Client: What is the target?

Consultant: It is YbeY, an rRNA maturation RNase from Mycoplasmatota.

Client: Here are the sequences.

Target: MTKKNDIEINIVNNVNANLIFSDEIYLITSIFKDFFNIKNKLVIDFIIESPDEIHRLNKEYRNVDKTTDVLSFGLDALDIYKNLDILPLGEIYLNYEQVKIQSREYNHSLKREFCYLYLHSLLHLYGYDHILEEEANEMNAIAKEIMTLAKIERN

Starting minibinder, 90 residues: IYEYGIEKLEDDSSFDEIVDALKLNFLEQLEVEQGYGPDSEQYKLLAANLDDYAPRMARMAKEIKAANPDIKAKEIYREVLKRLYPPYIR

Predicted starting complex, target first:
């Protein structure tokens, strides 16, 4: 069983969202850690943001002048942390309003859409150096398996 | 994205000073956010790993300056960080 201090998720709620599912986010991250047999302490910054702030970040960092549902920033040089006790995977910025729109559009619960986008971002951050550059289908299959283990309904 | 160390830079700071500020960014994150101070083995290990990586940061800084000769040191620092933390979208 992963100890509480083996995972550090710095959740920042910049939009005063009522539902940010922190227990589910920690559960998903714990299952992810076990799935990949990661022994390091995982460190993630998870920032819940407005559409305007995501738009600003997307324009500044990707030169795309529109908002999106999620942006993540992983360290390209992760091997500077080789042999350290910690693994700082990076930063995830989630557009809360867009999650609400997508949950209604896809007829999913808010919890399912929120957690799914977080998990996909986590897989991208980790797989940037390992798995996910290979195939999007493999990433989607892993995401479905982890969501099932977390008992979060996809439908 | 943290910008620790940027406050040490002046407009005409050298590439070595910019790289040192970038290394300090990661070291201060480890100390401030994770509690590993300069005497710890984790800090010393990260410092050694950063020394190994430093030539790549210097190359990025020089490329950025060559592409924009009027750019100031703090902006070079920020542009290198952007290269180190490429954005990813689903």
């Amino acid at each position: 069983m992963t100890k509480k201090n083996d995972i550090e998720i710095n959740i920042v709620n910049n939009v005063n969202a009522n539902l940010i599912f922190s227990d589910e986010i920690y559960l998903i991250t714990s299952i992810f850690k076990d799935f990949f047999n990661i022994k390091n302490k995982l460190v993630i910054d998870f920032i819940i943001e407005s559409p305007d702030e995501i738009h600003r970040l997307n324009k500044e960092y990707r030169n795309v002048d529109k908002t999106t549902d999620v942006l993540s920033f992983g360290l390209d040089a992760l091997d500077i942390y080789k042999n350290l006790d910690i693994l700082p995977l990076g930063e995830i910025y989630l557009n809360y309003e867009q999650v609400k729109i997508q949950s209604r559009e896809y007829n999913h619960s808010l919890k399912r859409e929120f957690c799914y986008l977080y998990l996909h971002s986590l897989l991208h951050l980790y797989g940037y150096d390992h798995i996910l550059e290979e195939e999007a289908n493999e990433m989607n299959a892993i995401a479905k398996e982890i969501m099932t283990l977390a008992k979060i309904e996809r439908n | 994205i943290y910008e620790y160390g940027i406050e040490k830079l002046e407009d005409d700071s050298s590439f070595d000073e910019i790289v040192d500020a970038l290394k300090l960014n990661f070291l201060e994150q480890l100390e401030v956010e994770q509690g590993y101070g300069p005497d710890s083995e984790q800090y010393k290990l990260l410092a050694a790993n950063l020394d190994d990586y430093a030539p790549r940061m210097a190359r990025m800084a020089k490329e950025i300056k060559a592409a924009n000769p009027d750019i100031k040191a703090k902006e070079i620092y920020r542009e290198v960080l952007k290269r180190l933390y490429p954005p990813y979208i689903r």

Where does the binder sit?

Consultant: Its first two helices cover a largely hydrophobic target stretch including L75, I80, Y81, L84 and I86. Its C-terminal tail runs along the target's S72 strand, near Y61, R62 and H124. All structures and binding changes here are computed, with nothing measured in a lab.

Client: Do L50E, L84A and Y85E give the target a stronger partner than the starting design?

Consultant: No, a far weaker one is predicted. Binder L50 originally rests against target I80 and binder Y85 against target L75, while binder L84 shares a backbone hydrogen bond with target D76. The variant has no reliable placement, so its contacts are unknown. Putting charges against hydrophobic side chains is a plausible cause, but the edits cannot be separated.

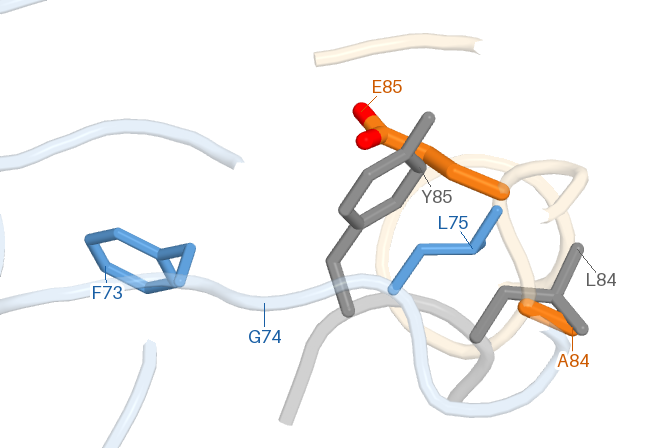
Y85E and L84A, laid onto the earlier pose near target F73, G74 and L75, with old side chains gray, new ones orange and target residues blue. Only one of the repeated predictions is pictured each time, with dashes for its possible hydrogen bonds; a bond that most other predictions lack is treated as absent in the text.

Client: Say whether D70G, Y88S and I89T hurt or help binding.

Consultant: They help, by prediction, and this becomes the working design. Binder S88 keeps the backbone pairing with target S72 and adds a hydrogen bond to that residue, while giving up the tyrosine's contacts with target H124. Binder T89 touches target R62 as the isoleucine did, binder I1 leaves target Y61, and binder position 70 has no lasting contact either way. Small polar residues may fit better along this strand, though no single edit can take the credit.

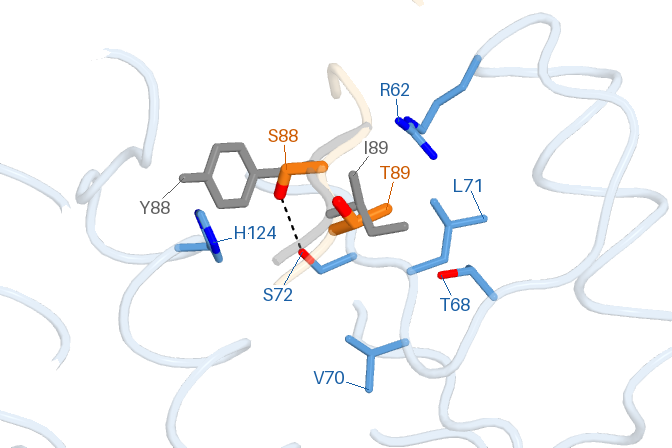
Y88S and I89T beside target R62, S72 and H124.

Client: Does E3L improve recognition of the target?

Consultant: No, predicted recognition is unaffected, so E3 stays. Neither side chain holds a contact with the target. Neighboring binder Y2 gains a hydrogen bond to target D45, without evident benefit.

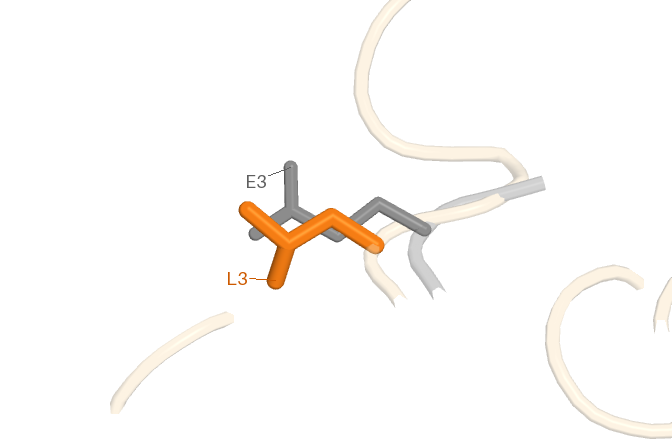
E3L, with no target residue close enough to draw.

Client: Tell me whether L84R leaves binding better or worse than in the working design.

Consultant: Worse, as modelled, so the leucine stays. The backbone hydrogen bond from binder position 84 to target D76 gives way to a salt bridge, and the binder shifts. Its N-terminus gains contacts, but binder F26 loses target Y81, binder Y85 loses target L75, and binder Q34 loses its hydrogen bond to target K41. The charge pair apparently fails to repay that disruption.

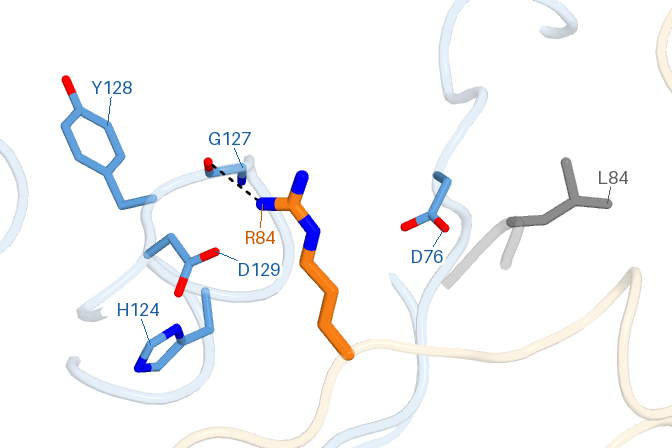
L84R near target D76, H124 and D129, with the old binder laid onto the new pose.

Client: Tighter or looser binding after E33R?

Consultant: Tighter, the prediction says, and R33 joins the working design. The glutamate on the binder's first helix only grazes target E8, another acid. Arginine forms a salt bridge with target D45, and binder S88 also settles against target H124. This edit comes alone, so the gain is its own, probably because a long, positive side chain complements this acidic patch.

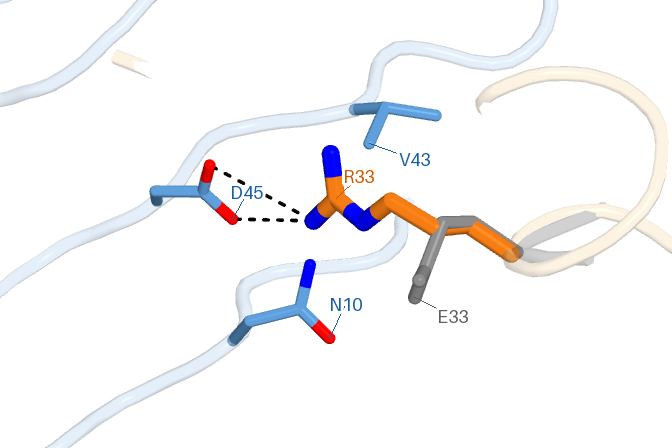
E33R beside target N10, V43 and D45.

Client: Does A73G give the target a stronger partner?

Consultant: No, an equivalent one is expected, so the alanine stays. This position in the binder's third helix is off the interface with either residue. Binder R90 picks up contact with target H120, to no apparent effect.

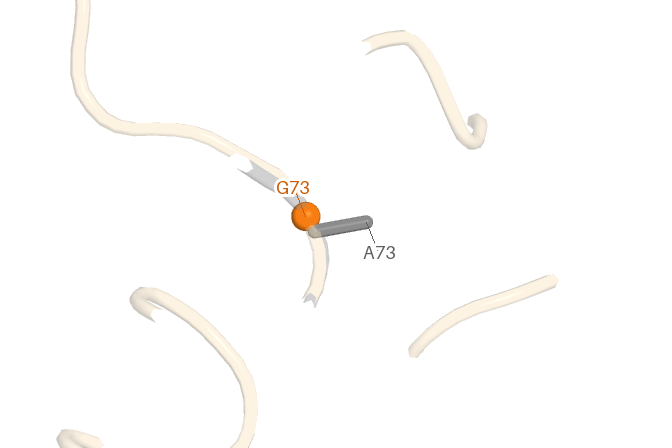
A73G, with no target residue within drawing range.

Client: Say whether Q42I, P87I and S88T hurt or help.

Consultant: They hurt predicted binding badly and are dropped. In the second helix, binder I42 touches target L84 and I86 but cannot make glutamine's hydrogen bond to the backbone of target D85. Binder I87 keeps the proline's neighbors, target Y61, R62 and F73, and adds L71. Binder T88 still pairs with target S72 but leaves H124, and binder T89 loses its backbone hydrogen bond to that histidine. The lost hydrogen bonds or the loss of proline's rigidity could be responsible.

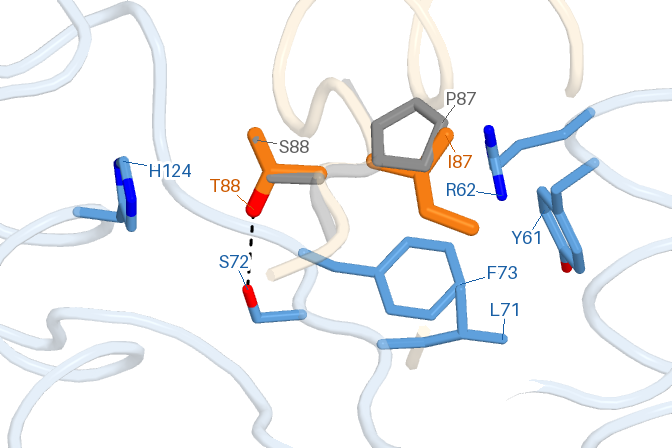
P87I and S88T among target Y61, R62, L71, S72, F73 and H124.

Client: Do F26Q, E28S and V32K improve recognition?

Consultant: No, computed recognition is about the same, and none is kept. Binder F26, in the first helix, lies against target L75, I80 and Y81. Glutamine keeps I80, loses L75 and hydrogen-bonds to Y81, perhaps offsetting the lost hydrophobic contact. Binder positions 28 and 32 stay off the interface.

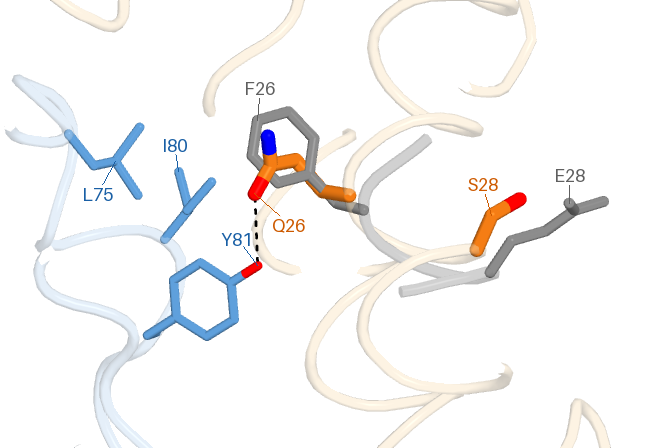
F26Q and E28S, with target L75, I80 and Y81.

Client: Tell me whether E3L, F26Q and I64V leave binding better or worse.

Consultant: Neither; predicted binding looks about equal, and the working design stands. Binder Q26 now keeps only the hydrogen bond to target Y81, while binder positions 3 and 64 hold no contact before or after. The aromatic ring at 26 seems dispensable.

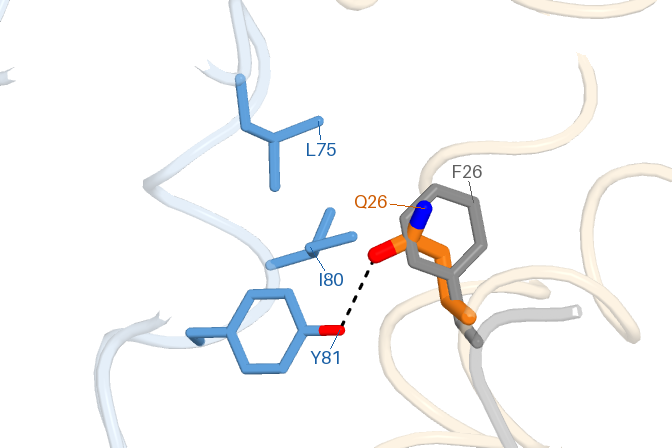
F26Q beside target L75, I80 and Y81.

Client: Tighter or looser after E3L, F26Q and V32K?

Consultant: Neither, really, as modelled, so these are set aside. Binder Q26 again trades hydrophobic contacts for a hydrogen bond to target Y81, whose hydroxyl gives this patch a polar handle. Binder L3 and K32 do not engage the target, and binder R90 meets target H120.

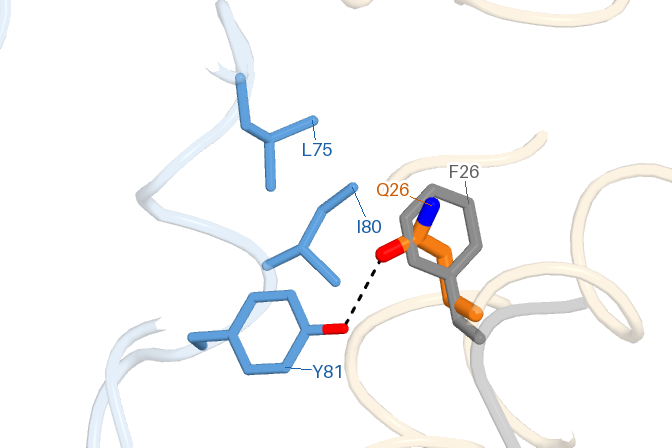
F26Q with target L75, I80 and Y81 nearby.

Client: Does I64V alone give the target a stronger partner?

Consultant: No, an equivalent one is predicted, so I64 stays. The edit trims a methyl group from a second-helix position outside the interface. Binder R90 again touches target H120 without a gain.

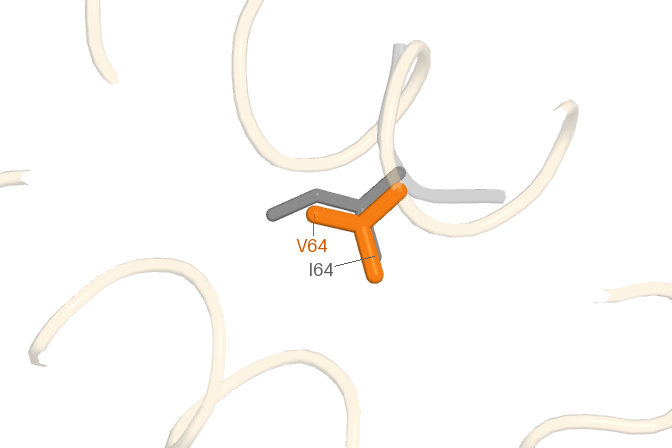
I64V, with no target residue near enough to show.

Client: Say whether R33M, L45V and R90Q hurt or help.

Consultant: They hurt, by prediction, and are not kept. Binder M33 loses the salt bridge to target D45 and merely brushes E8. Binder V45 retains the leucine's contacts with target N83 and L84. At the binder's C-terminus, R90 lies against target L117 and forms a salt bridge with D69, whereas Q90 touches only target H120. Losing the charge pairs is a likely cause, though their shares are unknown.

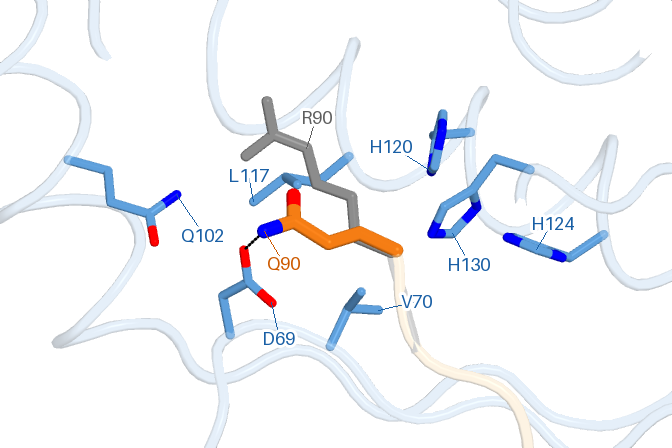
R90Q near target D69, L117 and H120.

Client: Does V32K alone improve recognition?

Consultant: No, modelled recognition is unchanged, so V32 stays. Although it neighbors binder R33, the lysine finds no target partner, just like the valine. The contact between binder R90 and target H120 reappears. Positive charge seems useful only where it can reach an acid.

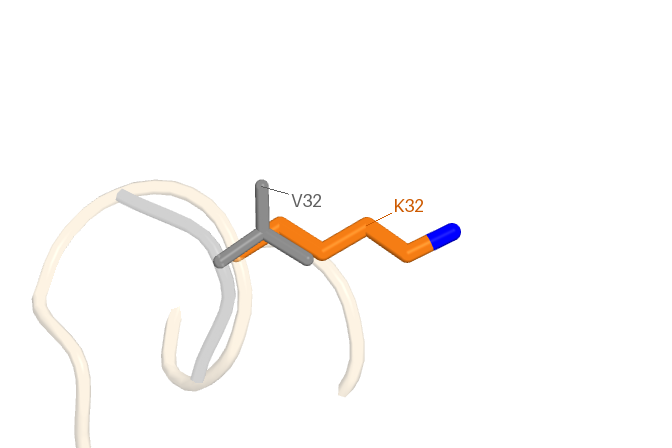
V32K, with no target residue close enough to appear.

Client: Tell me whether I1F, Q42M and Y85F leave binding better or worse.

Consultant: Worse, as computed, so all are dropped. Binder F1 keeps the contacts with target Y61 and F73 and the backbone hydrogen bond to E91, and now also leans on E91. Binder M42 adds target I86 but loses the hydrogen bond to target D85's backbone. Binder F85 keeps target L75 but loses F73. Elsewhere, binder L30, Q34 and S88 lose contact with target L84, I86 and H124 respectively. The added hydrophobic surface apparently does not make up for these losses.

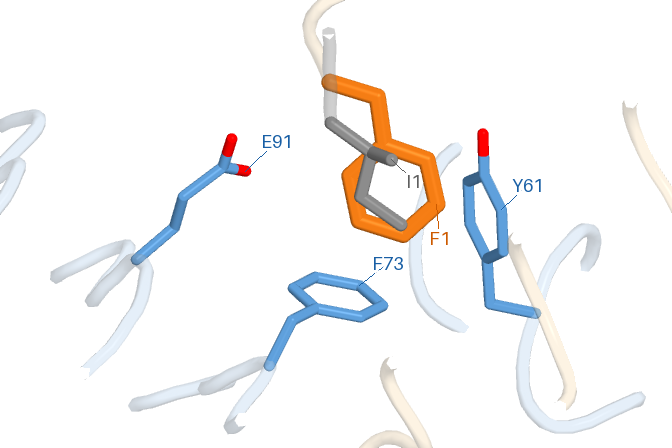
I1F beside target Y61, F73 and E91.

Client: Tighter or looser after R33H, Q42W and T89P?

Consultant: Looser is the prediction, and the working design stands. Binder H33, shorter and mostly uncharged, loses the salt bridge to target D45. Binder W42 touches target L84 and D85 without the hydrogen bond. Binder P89 has no amide hydrogen, loses the backbone hydrogen bond to target H124 and only skims R62. Binder Y36 reaches target I86, but binder L30 and Q34 leave it, perhaps displaced by tryptophan's bulk. Any of the edits could contribute.

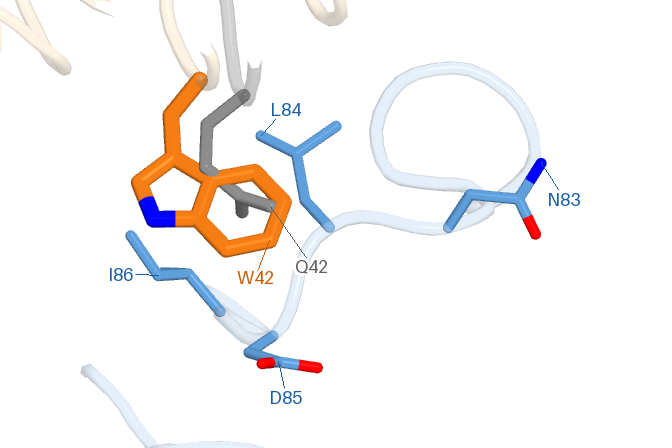
Q42W beside target N83, L84, D85 and I86.

Client: Do Y2Q, F26V and Y85R give the target a stronger partner?

Consultant: No, a far weaker one is predicted, and they are discarded. Binder Q2 loses the tyrosine's hydrogen bond to target D45. Binder V26 keeps only target I80, without the hydrogen bond glutamine offers Y81. Binder R85 trades contact with target F73 and L75 for a hydrogen bond to G74's backbone and a salt bridge with E91, while binder I1 loses its own hydrogen bond to E91. Arginine may compete for that glutamate while leaving hydrophobic surface uncovered, but its effect is not isolated.

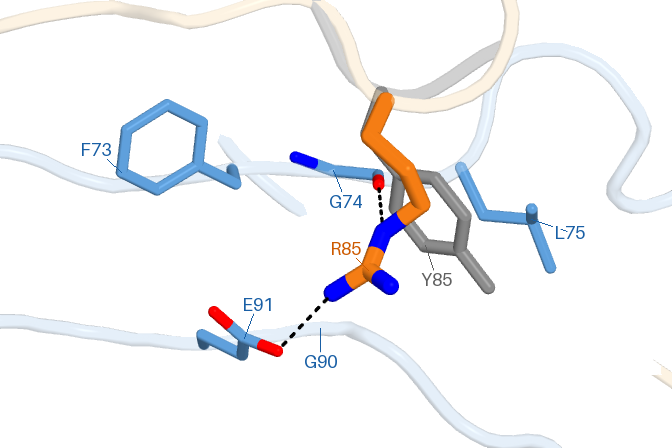
Y85R among target F73, G74, L75 and E91.

Client: Which design comes out best overall?

Consultant: The one carrying E33R, D70G, Y88S and I89T. It has a confidently modelled interface and is predicted to bind better than the start.

Final sequence: IYEYGIEKLEDDSSFDEIVDALKLNFLEQLEVRQGYGPDSEQYKLLAANLDDYAPRMARMAKEIKAANPGIKAKEIYREVLKRLYPPSTR

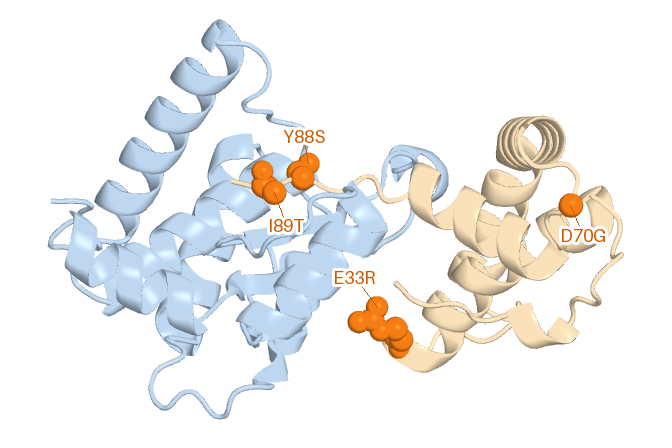
The whole final complex, with the target pale blue, the binder pale orange and side chains that differ from the start as orange spheres.

Client: What does this target want from a binder?

Consultant: The predictions favor hydrophobic cover for the target's I80 to I86 stretch, supplied by binder L30, L45, L46, L50 and Y53, with binder Q42 and N49 hydrogen-bonding to the target backbone. Binder position 26 accepts phenylalanine or glutamine. The clearest single preference is arginine at binder position 33, facing target D45.

Toward the tail, they favor binder L84 for its backbone bond to target D76, Y85 against target F73 and L75, P87 against target Y61 and R62, small polar residues at 88 and 89 near target S72 and H124, and R90 facing target D69. Apart from L84, these preferences rest on grouped edits.

They argue against arginine at binder position 84 and, less directly, against charges at 50 or 85, hydrophobic replacements for Q42, and proline at 89. Salt bridges look worthwhile when the surrounding fit survives, and the edits tried alone away from the interface bring no predicted gain.